# Mutating a minibinder against a PIN domain nuclease

The target is a PIN domain nuclease from Bacteroidota.

Target sequence: MTDISLEYVADTMAVVLWLEQRKLPPIITEIFEMSNQIDSNISIWIPAIVMAEIGYLFEKGRIETSLKDVQALIASNNRFKIADLTNDIILKSFEIKDIPELHDRLIAGTAYTFNCPLLTNDPKIEKSSFVKTIWK

Starting binder: VDLDALSPPEREQYLIMQRIARRRAARGERALRAGRARDARLFTLATLRFYARAGFTGLSPEESDALYRRDVAQ

Co-folded model of the target and the binder:
Amino acid sequence: MTDISLEYVADTMAVVLWLEQRKLPPIITEIFEMSNQIDSNISIWIPAIVMAEIGYLFEKGRIETSLKDVQALIASNNRFKIADLTNDIILKSFEIKDIPELHDRLIAGTAYTFNCPLLTNDPKIEKSSFVKTIWK
Amino acid sequence: VDLDALSPPEREQYLIMQRIARRRAARGERALRAGRARDARLFTLATLRFYARAGFTGLSPEESDALYRRDVAQ
């Protein structure tokens, strides 16, 4: 069991609630805290579309987390990574027929393409048969 | 919180979270000055959670609020 990579994709609420120190399920907090353990082999992927949503929500005054804050996090800890929106992710996202909204589908499609769990509390994504989700 | 006891990534995470809390506290201060008590309360409560997590455990809610208000004044 050594050297097995632990990979997660974080949606917007996971990143924002954590950085803003708002209430999170213990399992989500534990995953983010594993990123600080020197001997853990964890990657927490932030989809590029989540970055766009954070930028938008910050401009509208709906969250206190700026893009500069998220960029600082990524720069300081290489376990946090941007998942670019690639053609492969787009194509895989359109296999996810049980998520109707494009934004949600692209986030789920990132996790689907990477074959790793998505940290999300969105019930429409939690119901999907294509993506494993973690929140409780 | 003893910043020197944190690893470099933990220290940066704390500083990021602190910057966010200060931004929130400033909004609470502006809302209070404008007479928007509901908005001021919401920003205050969110800020107090940061100070509690940052190792100001053992402080009463009143003491935590006092730290929040001093931080906002900067």
């Amino acid at each position: 069991m050594t050297d097995i990579s632990l990979e997660y994709v974080a949606d917007t609420m996971a990143v924002v609630l954590w950085l803003e120190q708002r209430k999170l399920p213990p399992i989500i907090t534990e995953i983010f805290e594993m990123s600080n353990q020197i001997d853990s082999n964890i990657s927490i992927w932030i989809p590029a579309i989540v970055m766009a949503e954070i930028g938008y929500l910050f401009e509208k005054g709906r969250i206190e987390t700026s893009l500069k804050d998220v960029q600082a996090l990524i720069a300081s800890n290489n376990r946090f990574k941007i998942a670019d929106l690639t053609n492969d992710i787009i194509l895989k996202s359109f296999e996810i027929k049980d998520i109707p909204e494009l934004h949600d589908r692209l986030i789920a499609g990132t996790a689907y393409t990477f074959n790793c769990p998505l940290l999300t509390n969105d019930p429409k994504i939690e119901k999907s048969s294509f993506v494993k989700t973690i929140w409780k | 919180v003893d910043l020197d006891a944190l690893s470099p990534p933990e220290r940066e995470q704390y500083l990021i979270m602190q910057r966010i809390a200060r931004r929130r506290a400033a909004r609470g201060e502006r809302a209070l000055r404008a007479g928007r008590a509901r908005d001021a309360r919401l920003f205050t409560l969110a800020t107090l959670r940061f100070y509690a997590r940052a190792g100001f455990t053992g402080l009463s809610p009143e003491e935590s609020d006092a730290l929040y208000r001093r931080d906002v004044a900067q």

All structures and outcomes here are computed predictions, not laboratory measurements.

## M17V+G28E

The binder's Met17 rests against target Trp18, Leu19 and Gln21, while its Gly28 makes no lasting contact. Is M17V+G28E bad news for binding?

Yes, predicted binding suffers, and the starting design remains the running best. The mutant cannot be placed reliably; perhaps valine is too short to replace methionine.

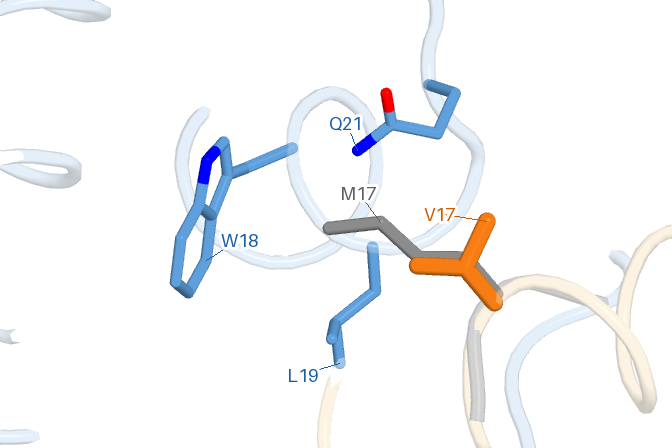
M17V beside target Trp18, Leu19 and Gln21, with the old side chain gray, the new one orange and target residues blue. Throughout, dashed lines are the polar contacts of just the one model drawn; a bond that most other predictions lack is treated as absent in the text.

## R27K+F56E

The binder's Arg27 hydrogen-bonds to the backbone of target Gly61 and forms a salt bridge with Glu64. Binder Phe56, in a loop, has no steady partner. How does R27K+F56E affect the favorability of binding?

It is predicted to go up, and both mutations are kept. Lys27 preserves arginine's contacts, Glu56 stays off the target, and binder Arg53 loses a hydrogen bond to target Gln21. These contacts do not explain the gain.

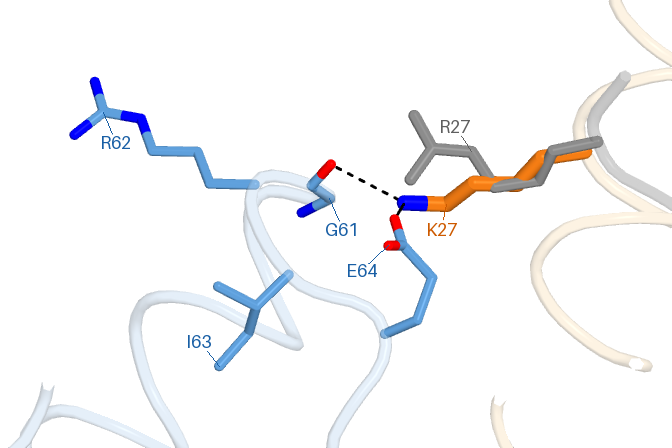
R27K beside target Gly61 and Glu64.

## E10R+M17V

Binder Glu10 lies against target Asn36, and binder Met17 against target Trp18, Leu19 and Gln21. Does E10R+M17V render the binder less effective?

Yes, it is predicted to bind less well than the running best. Arg10 gains a salt bridge to target Glu33, but Val17 misses target Trp18, and binder Gln13 leaves target Leu73. The lost packing may outweigh the new charge pair.

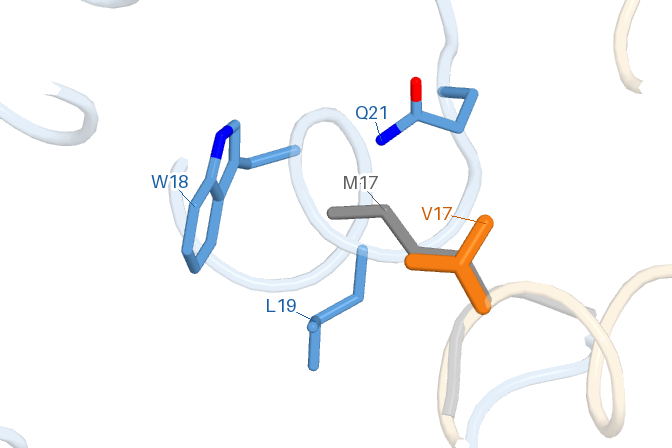
M17V beside target Trp18, Leu19 and Gln21.

## Q13S+T47E

Binder Gln13 touches target Trp18 and Leu73 and hydrogen-bonds to Asn36; binder Thr47 has no regular contact. With Q13S+T47E, is binding tightened or loosened?

Greatly loosened, by the look of the prediction. Ser13 keeps the hydrogen bond but loses the packing, and the binder shifts. Glutamine's length probably matters alongside its polar tip.

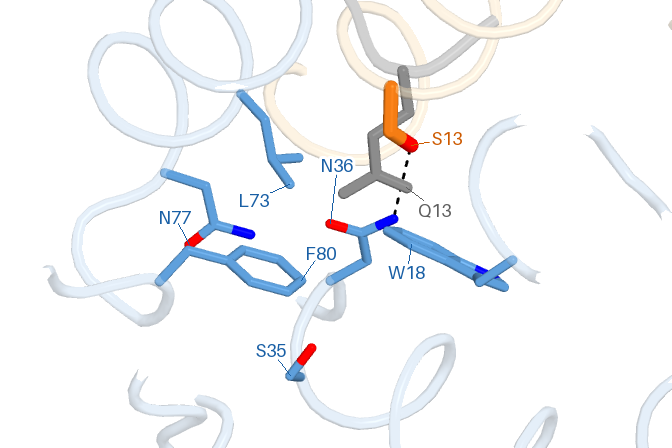
Q13S among target Trp18, Asn36 and Leu73.

## R23S+R53H

Binder Arg23 touches target Phe58, bonds to the Glu64 backbone and pairs with Asp69. Binder Arg53 bonds to the backbone of target Gln21. Does R23S+R53H make a weaker binder?

Yes, a far weaker one is predicted, with no dependable placement. Serine likely cannot supply the reach or charge this acidic patch suits, though His53 may contribute.

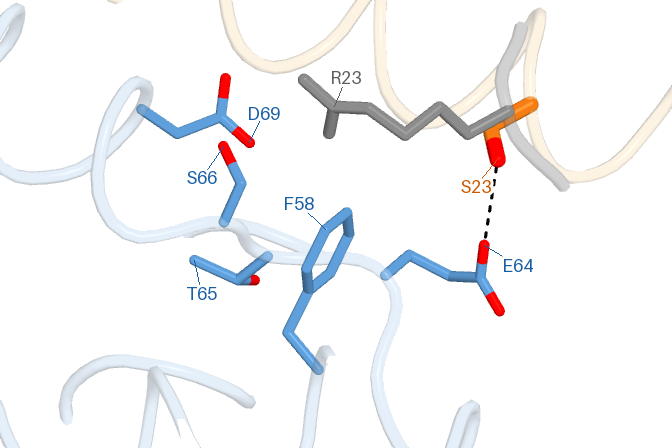
R23S near target Phe58, Glu64 and Asp69.

## Q13Y+I16R

Binder Gln13 meets target Trp18, Asn36 and Leu73, while binder Ile16 sits on target Asp69, Ala72 and Leu73. Is Q13Y+I16R bad news?

Yes, predicted binding suffers badly, and the arrangement becomes uncertain. Two larger side chains may crowd the surface around target Leu73.

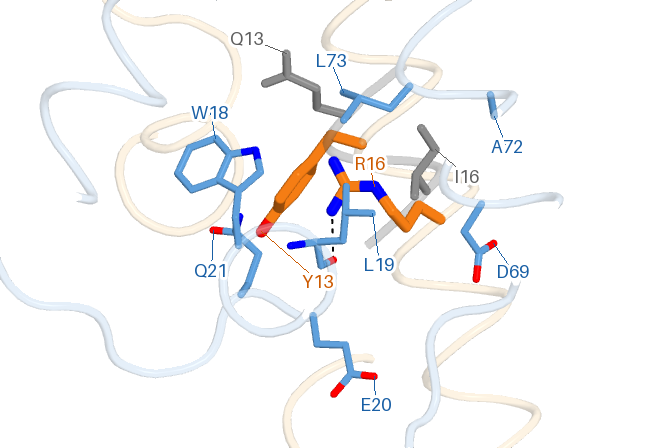
Q13Y+I16R near target Trp18, Asp69, Ala72 and Leu73.

## E10D+F50I

Binder Glu10 touches target Asn36, and Phe50, on the binder's second helix, touches target Gln21. How does E10D+F50I affect the favorability of binding?

It goes down in the prediction. Both smaller replacements only graze the target. Binder Arg24 gains a salt bridge to target Glu20, but binder Pro9, Gln13 and Met17 lose packing, suggesting a less snug fit.

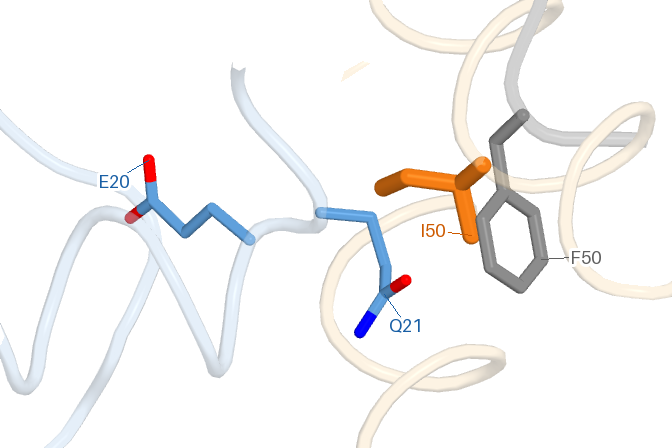
F50I beside target Glu20 and Gln21.

## I16M+M17L

Binder Ile16 covers target Asp69, Ala72 and Leu73; its neighbor Met17 covers target Trp18, Leu19 and Gln21. Does I16M+M17L leave the binder less effective?

Yes, modelled binding is much poorer, and no trustworthy complex emerges. Both replacements are hydrophobic, so shape seems to matter at one or both positions.

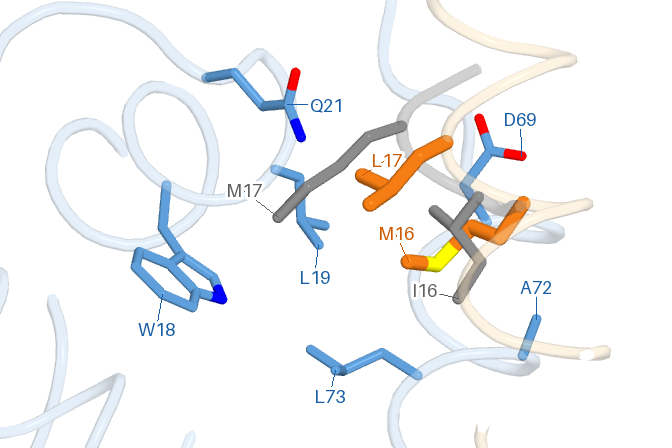
I16M+M17L near target Trp18, Leu19, Ala72 and Leu73.

## R19H+I20H

Binder Arg19 forms a salt bridge with target Asp69, and binder Ile20 nestles among target Leu19, Glu20, Glu64, Thr65 and Asp69. Does R19H+I20H tighten or loosen binding?

It loosens predicted binding sharply, leaving the binder's position unclear. Histidine, flat and mostly neutral, probably imitates neither arginine's charge nor isoleucine's shape.

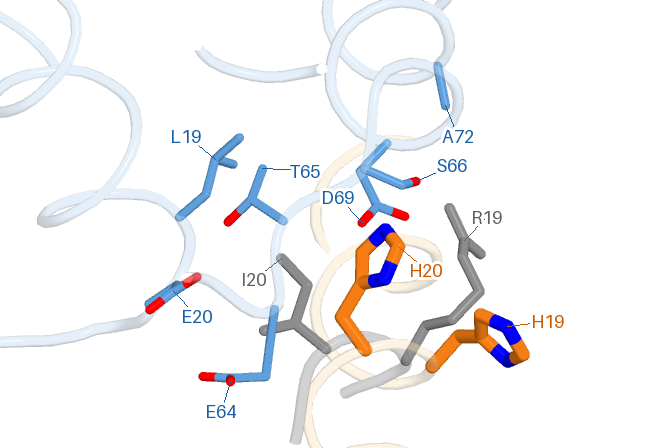
R19H+I20H, laid onto the earlier design's pose, near target Leu19, Glu64 and Asp69.

## Q13S+M17R

The binder's Gln13 and Met17 both lean on target Trp18, among other partners. Does Q13S+M17R make a weaker binder?

Yes, far weaker by prediction, with no reliable structure to inspect. Ser13 has appeared in a poor mutant already, so we cannot assume Arg17 is responsible.

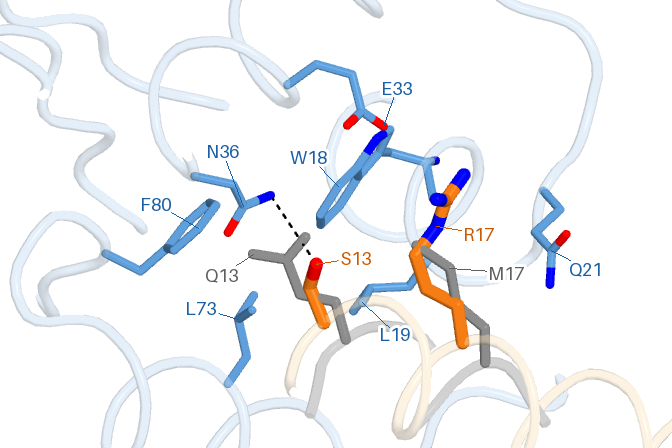
Q13S+M17R near target Trp18, Leu19, Gln21 and Asn36.

## E12A+Q13F

Binder Glu12 touches target Ser76, and binder Gln13 hydrogen-bonds to target Asn36 while touching Trp18 and Leu73. Is E12A+Q13F bad news?

Yes, computed binding suffers heavily. Phe13 keeps glutamine's neighbors without the hydrogen bond, Ala12 hardly reaches the target, and binder Pro9, Glu10 and Met17 lose contacts. Bulk alone appears insufficient at position 13.

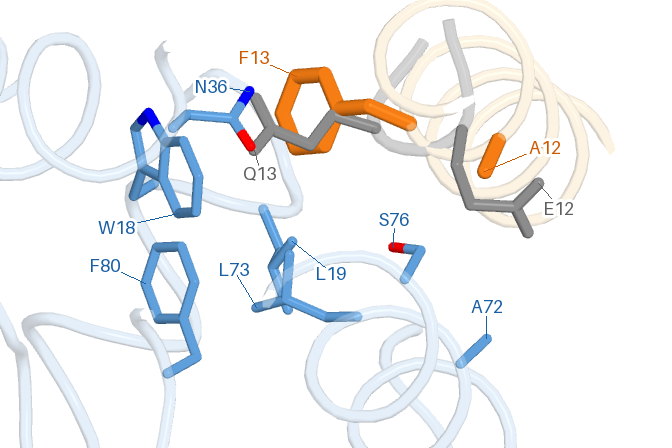
E12A+Q13F near target Trp18, Asn36, Leu73 and Ser76.

## I16Y+K27Y

Binder Ile16 rests on target Asp69, Ala72 and Leu73, and binder Lys27 engages target Gly61 and Glu64. What does I16Y+K27Y do to the favorability of binding?

It is predicted to drop steeply, and the mutant finds no convincing seat. Tyrosine cannot keep lysine's salt bridge and may fit poorly at position 16.

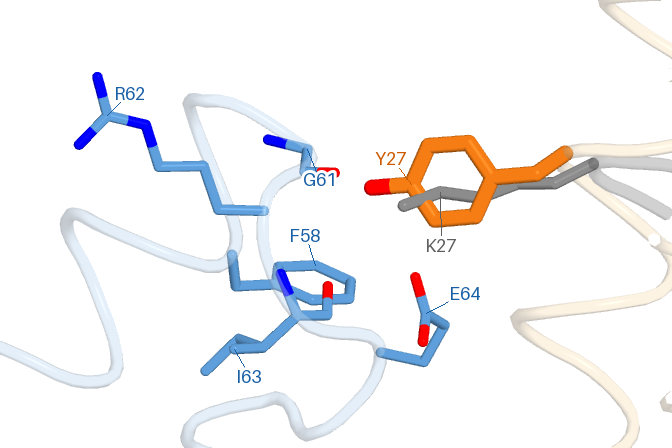
K27Y, laid onto the earlier design's pose, near target Gly61 and Glu64.

## M17W+R23Y

Binder Met17 touches target Trp18, Leu19 and Gln21; binder Arg23 links target Phe58, Glu64 and Asp69. Does M17W+R23Y render the binder less effective?

Yes, less effective in the prediction. Trp17 adds hydrogen bonds to the backbone of target Trp18 and Leu19, but Tyr23 keeps only packing, and binder Gln13 switches its bond from target Asn36 to Trp18. Losing arginine's salt bridge and hydrogen bond may outweigh the additions.

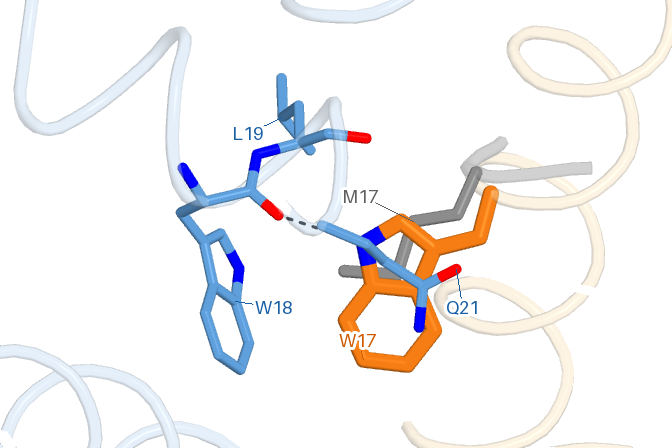
M17W beside target Trp18, Leu19 and Gln21.

## M17R+R69E

Binder Met17 still lies against target Trp18, Leu19 and Gln21, while Arg69, on the binder's third helix, has no steady partner. With M17R+R69E, is binding tightened or loosened?

Tightened, the prediction suggests, and both mutations join the running best. Arg17 hydrogen-bonds to the backbone of target Trp18 and Leu19 while touching Leu19 and Gln21, and binder Arg24 gains a salt bridge to target Glu20. Arginine plausibly suits the free carbonyls at this helix end, although Glu69 could share the credit.

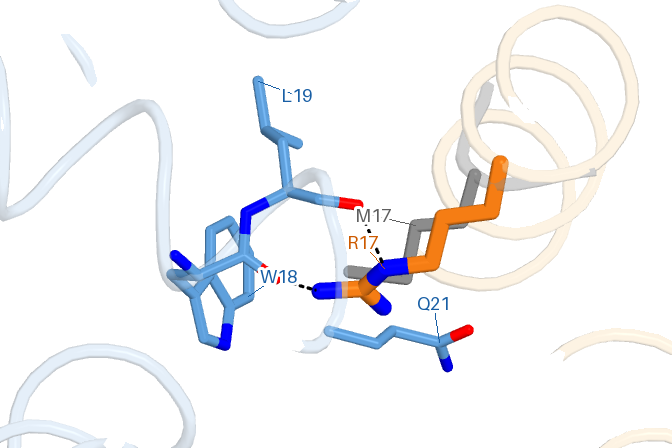
M17R beside target Trp18, Leu19 and Gln21.

## R17M+E56F

Binder Arg17 now holds the backbone of target Trp18 and Leu19, and binder Glu56 has no lasting contact. Does restoring the original residues with R17M+E56F make a weaker binder?

Yes, a much weaker one is expected. Met17 regains its packing without those hydrogen bonds, and binder Arg49 releases the backbone of target Gln21. This supports a role for backbone bonding, though neither mutation is isolated.

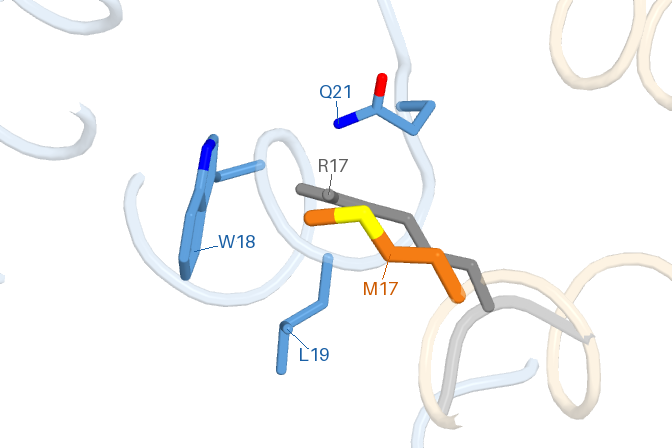
R17M beside target Trp18, Leu19 and Gln21.

## I16R+R17Y

Binder Ile16 sits on target Asp69, Ala72 and Leu73, beside binder Arg17 and its backbone bonds. Is I16R+R17Y bad news?

Yes, predicted binding suffers greatly. Arg16 bonds to the backbone of target Leu19, abandoning isoleucine's patch, and Tyr17 touches only target Gln21. Binder Pro9, Glu10 and Gln13 also lose packing, suggesting that the helix is partly unseated.

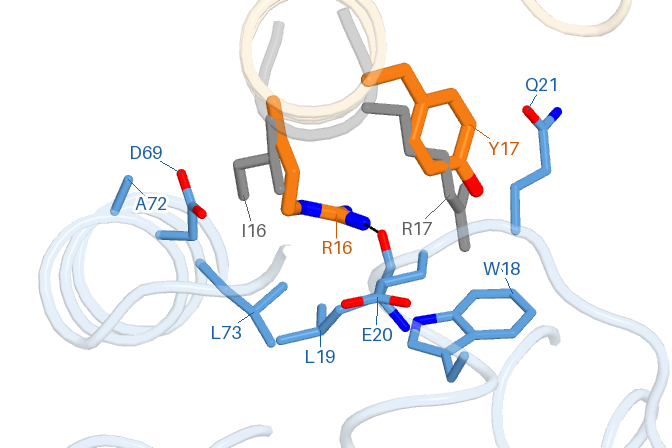
I16R+R17Y near target Leu19, Gln21, Asp69 and Leu73.

## R17L+R53T

Binder Arg17 bonds to target Trp18 and Leu19 and, like binder Arg53, touches target Gln21. How does R17L+R53T affect the favorability of binding?

Computed favorability falls a long way. Thr53 still touches target Gln21, while Leu17 meets target Glu20 and Gln21 without hydrogen bonding. Those missing bonds are a likely cause, along with reduced packing by binder Gln13 and Ile20.

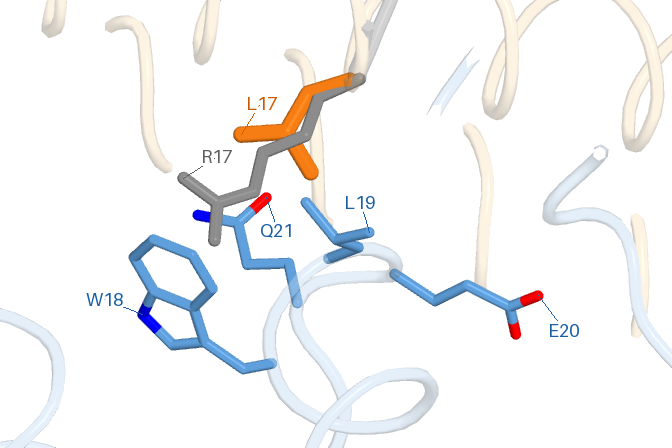
R17L beside target Trp18, Leu19, Glu20 and Gln21.

## T57I+D71E

Neither Thr57, in a binder loop, nor Asp71, on its third helix, steadily touches the target. Does T57I+D71E make a weaker binder?

No, a stronger one is predicted, and both mutations are kept. Neither new residue makes lasting contact, so the interface offers no explanation.

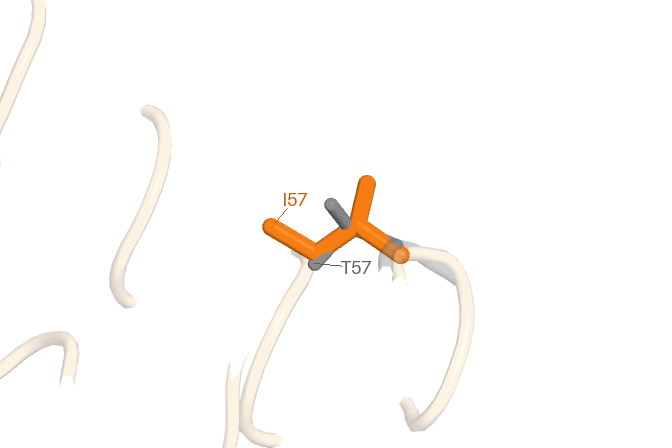
T57I, with no target residue close enough to be drawn.

## What this target wants

The best design overall carries M17R+R27K+F56E+T57I+R69E+D71E and is predicted to bind far better than the start, with a confidently modelled interface.

Final binder: VDLDALSPPEREQYLIRQRIARRRAAKGERALRAGRARDARLFTLATLRFYARAGEIGLSPEESDALYEREVAQ

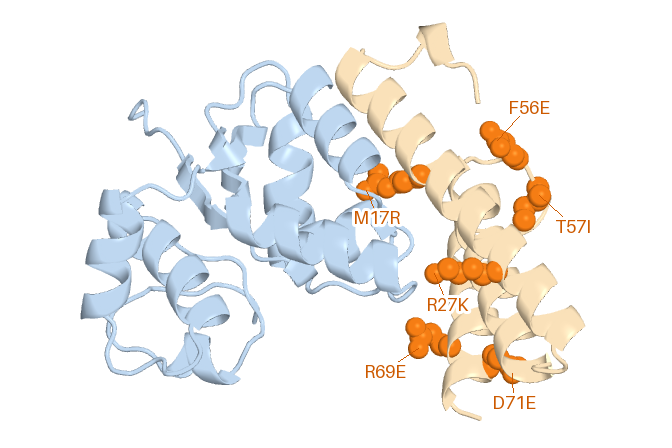
The final complex, with the target pale blue, the binder pale orange and side chains that differ from the start as orange spheres.

The predictions favor an interface carried by the binder's first helix. Position 13 suits glutamine, which combines packing with a hydrogen bond to target Asn36. Positions 16 and 20 suit isoleucine, and position 17 suits arginine, reaching the backbone of target Trp18 and Leu19. Positive side chains at binder positions 19, 23, 24 and 27 complement target Glu20, Glu64 and Asp69, while the binder's Arg49 and Arg53 add support at target Gln21.

The predictions disfavor mutants with serine or aromatics at 13, replacements for either isoleucine, valine or leucine at 17, or lost positive charge facing the acidic patch. Because all mutations come in pairs, each of these preferences remains an inference.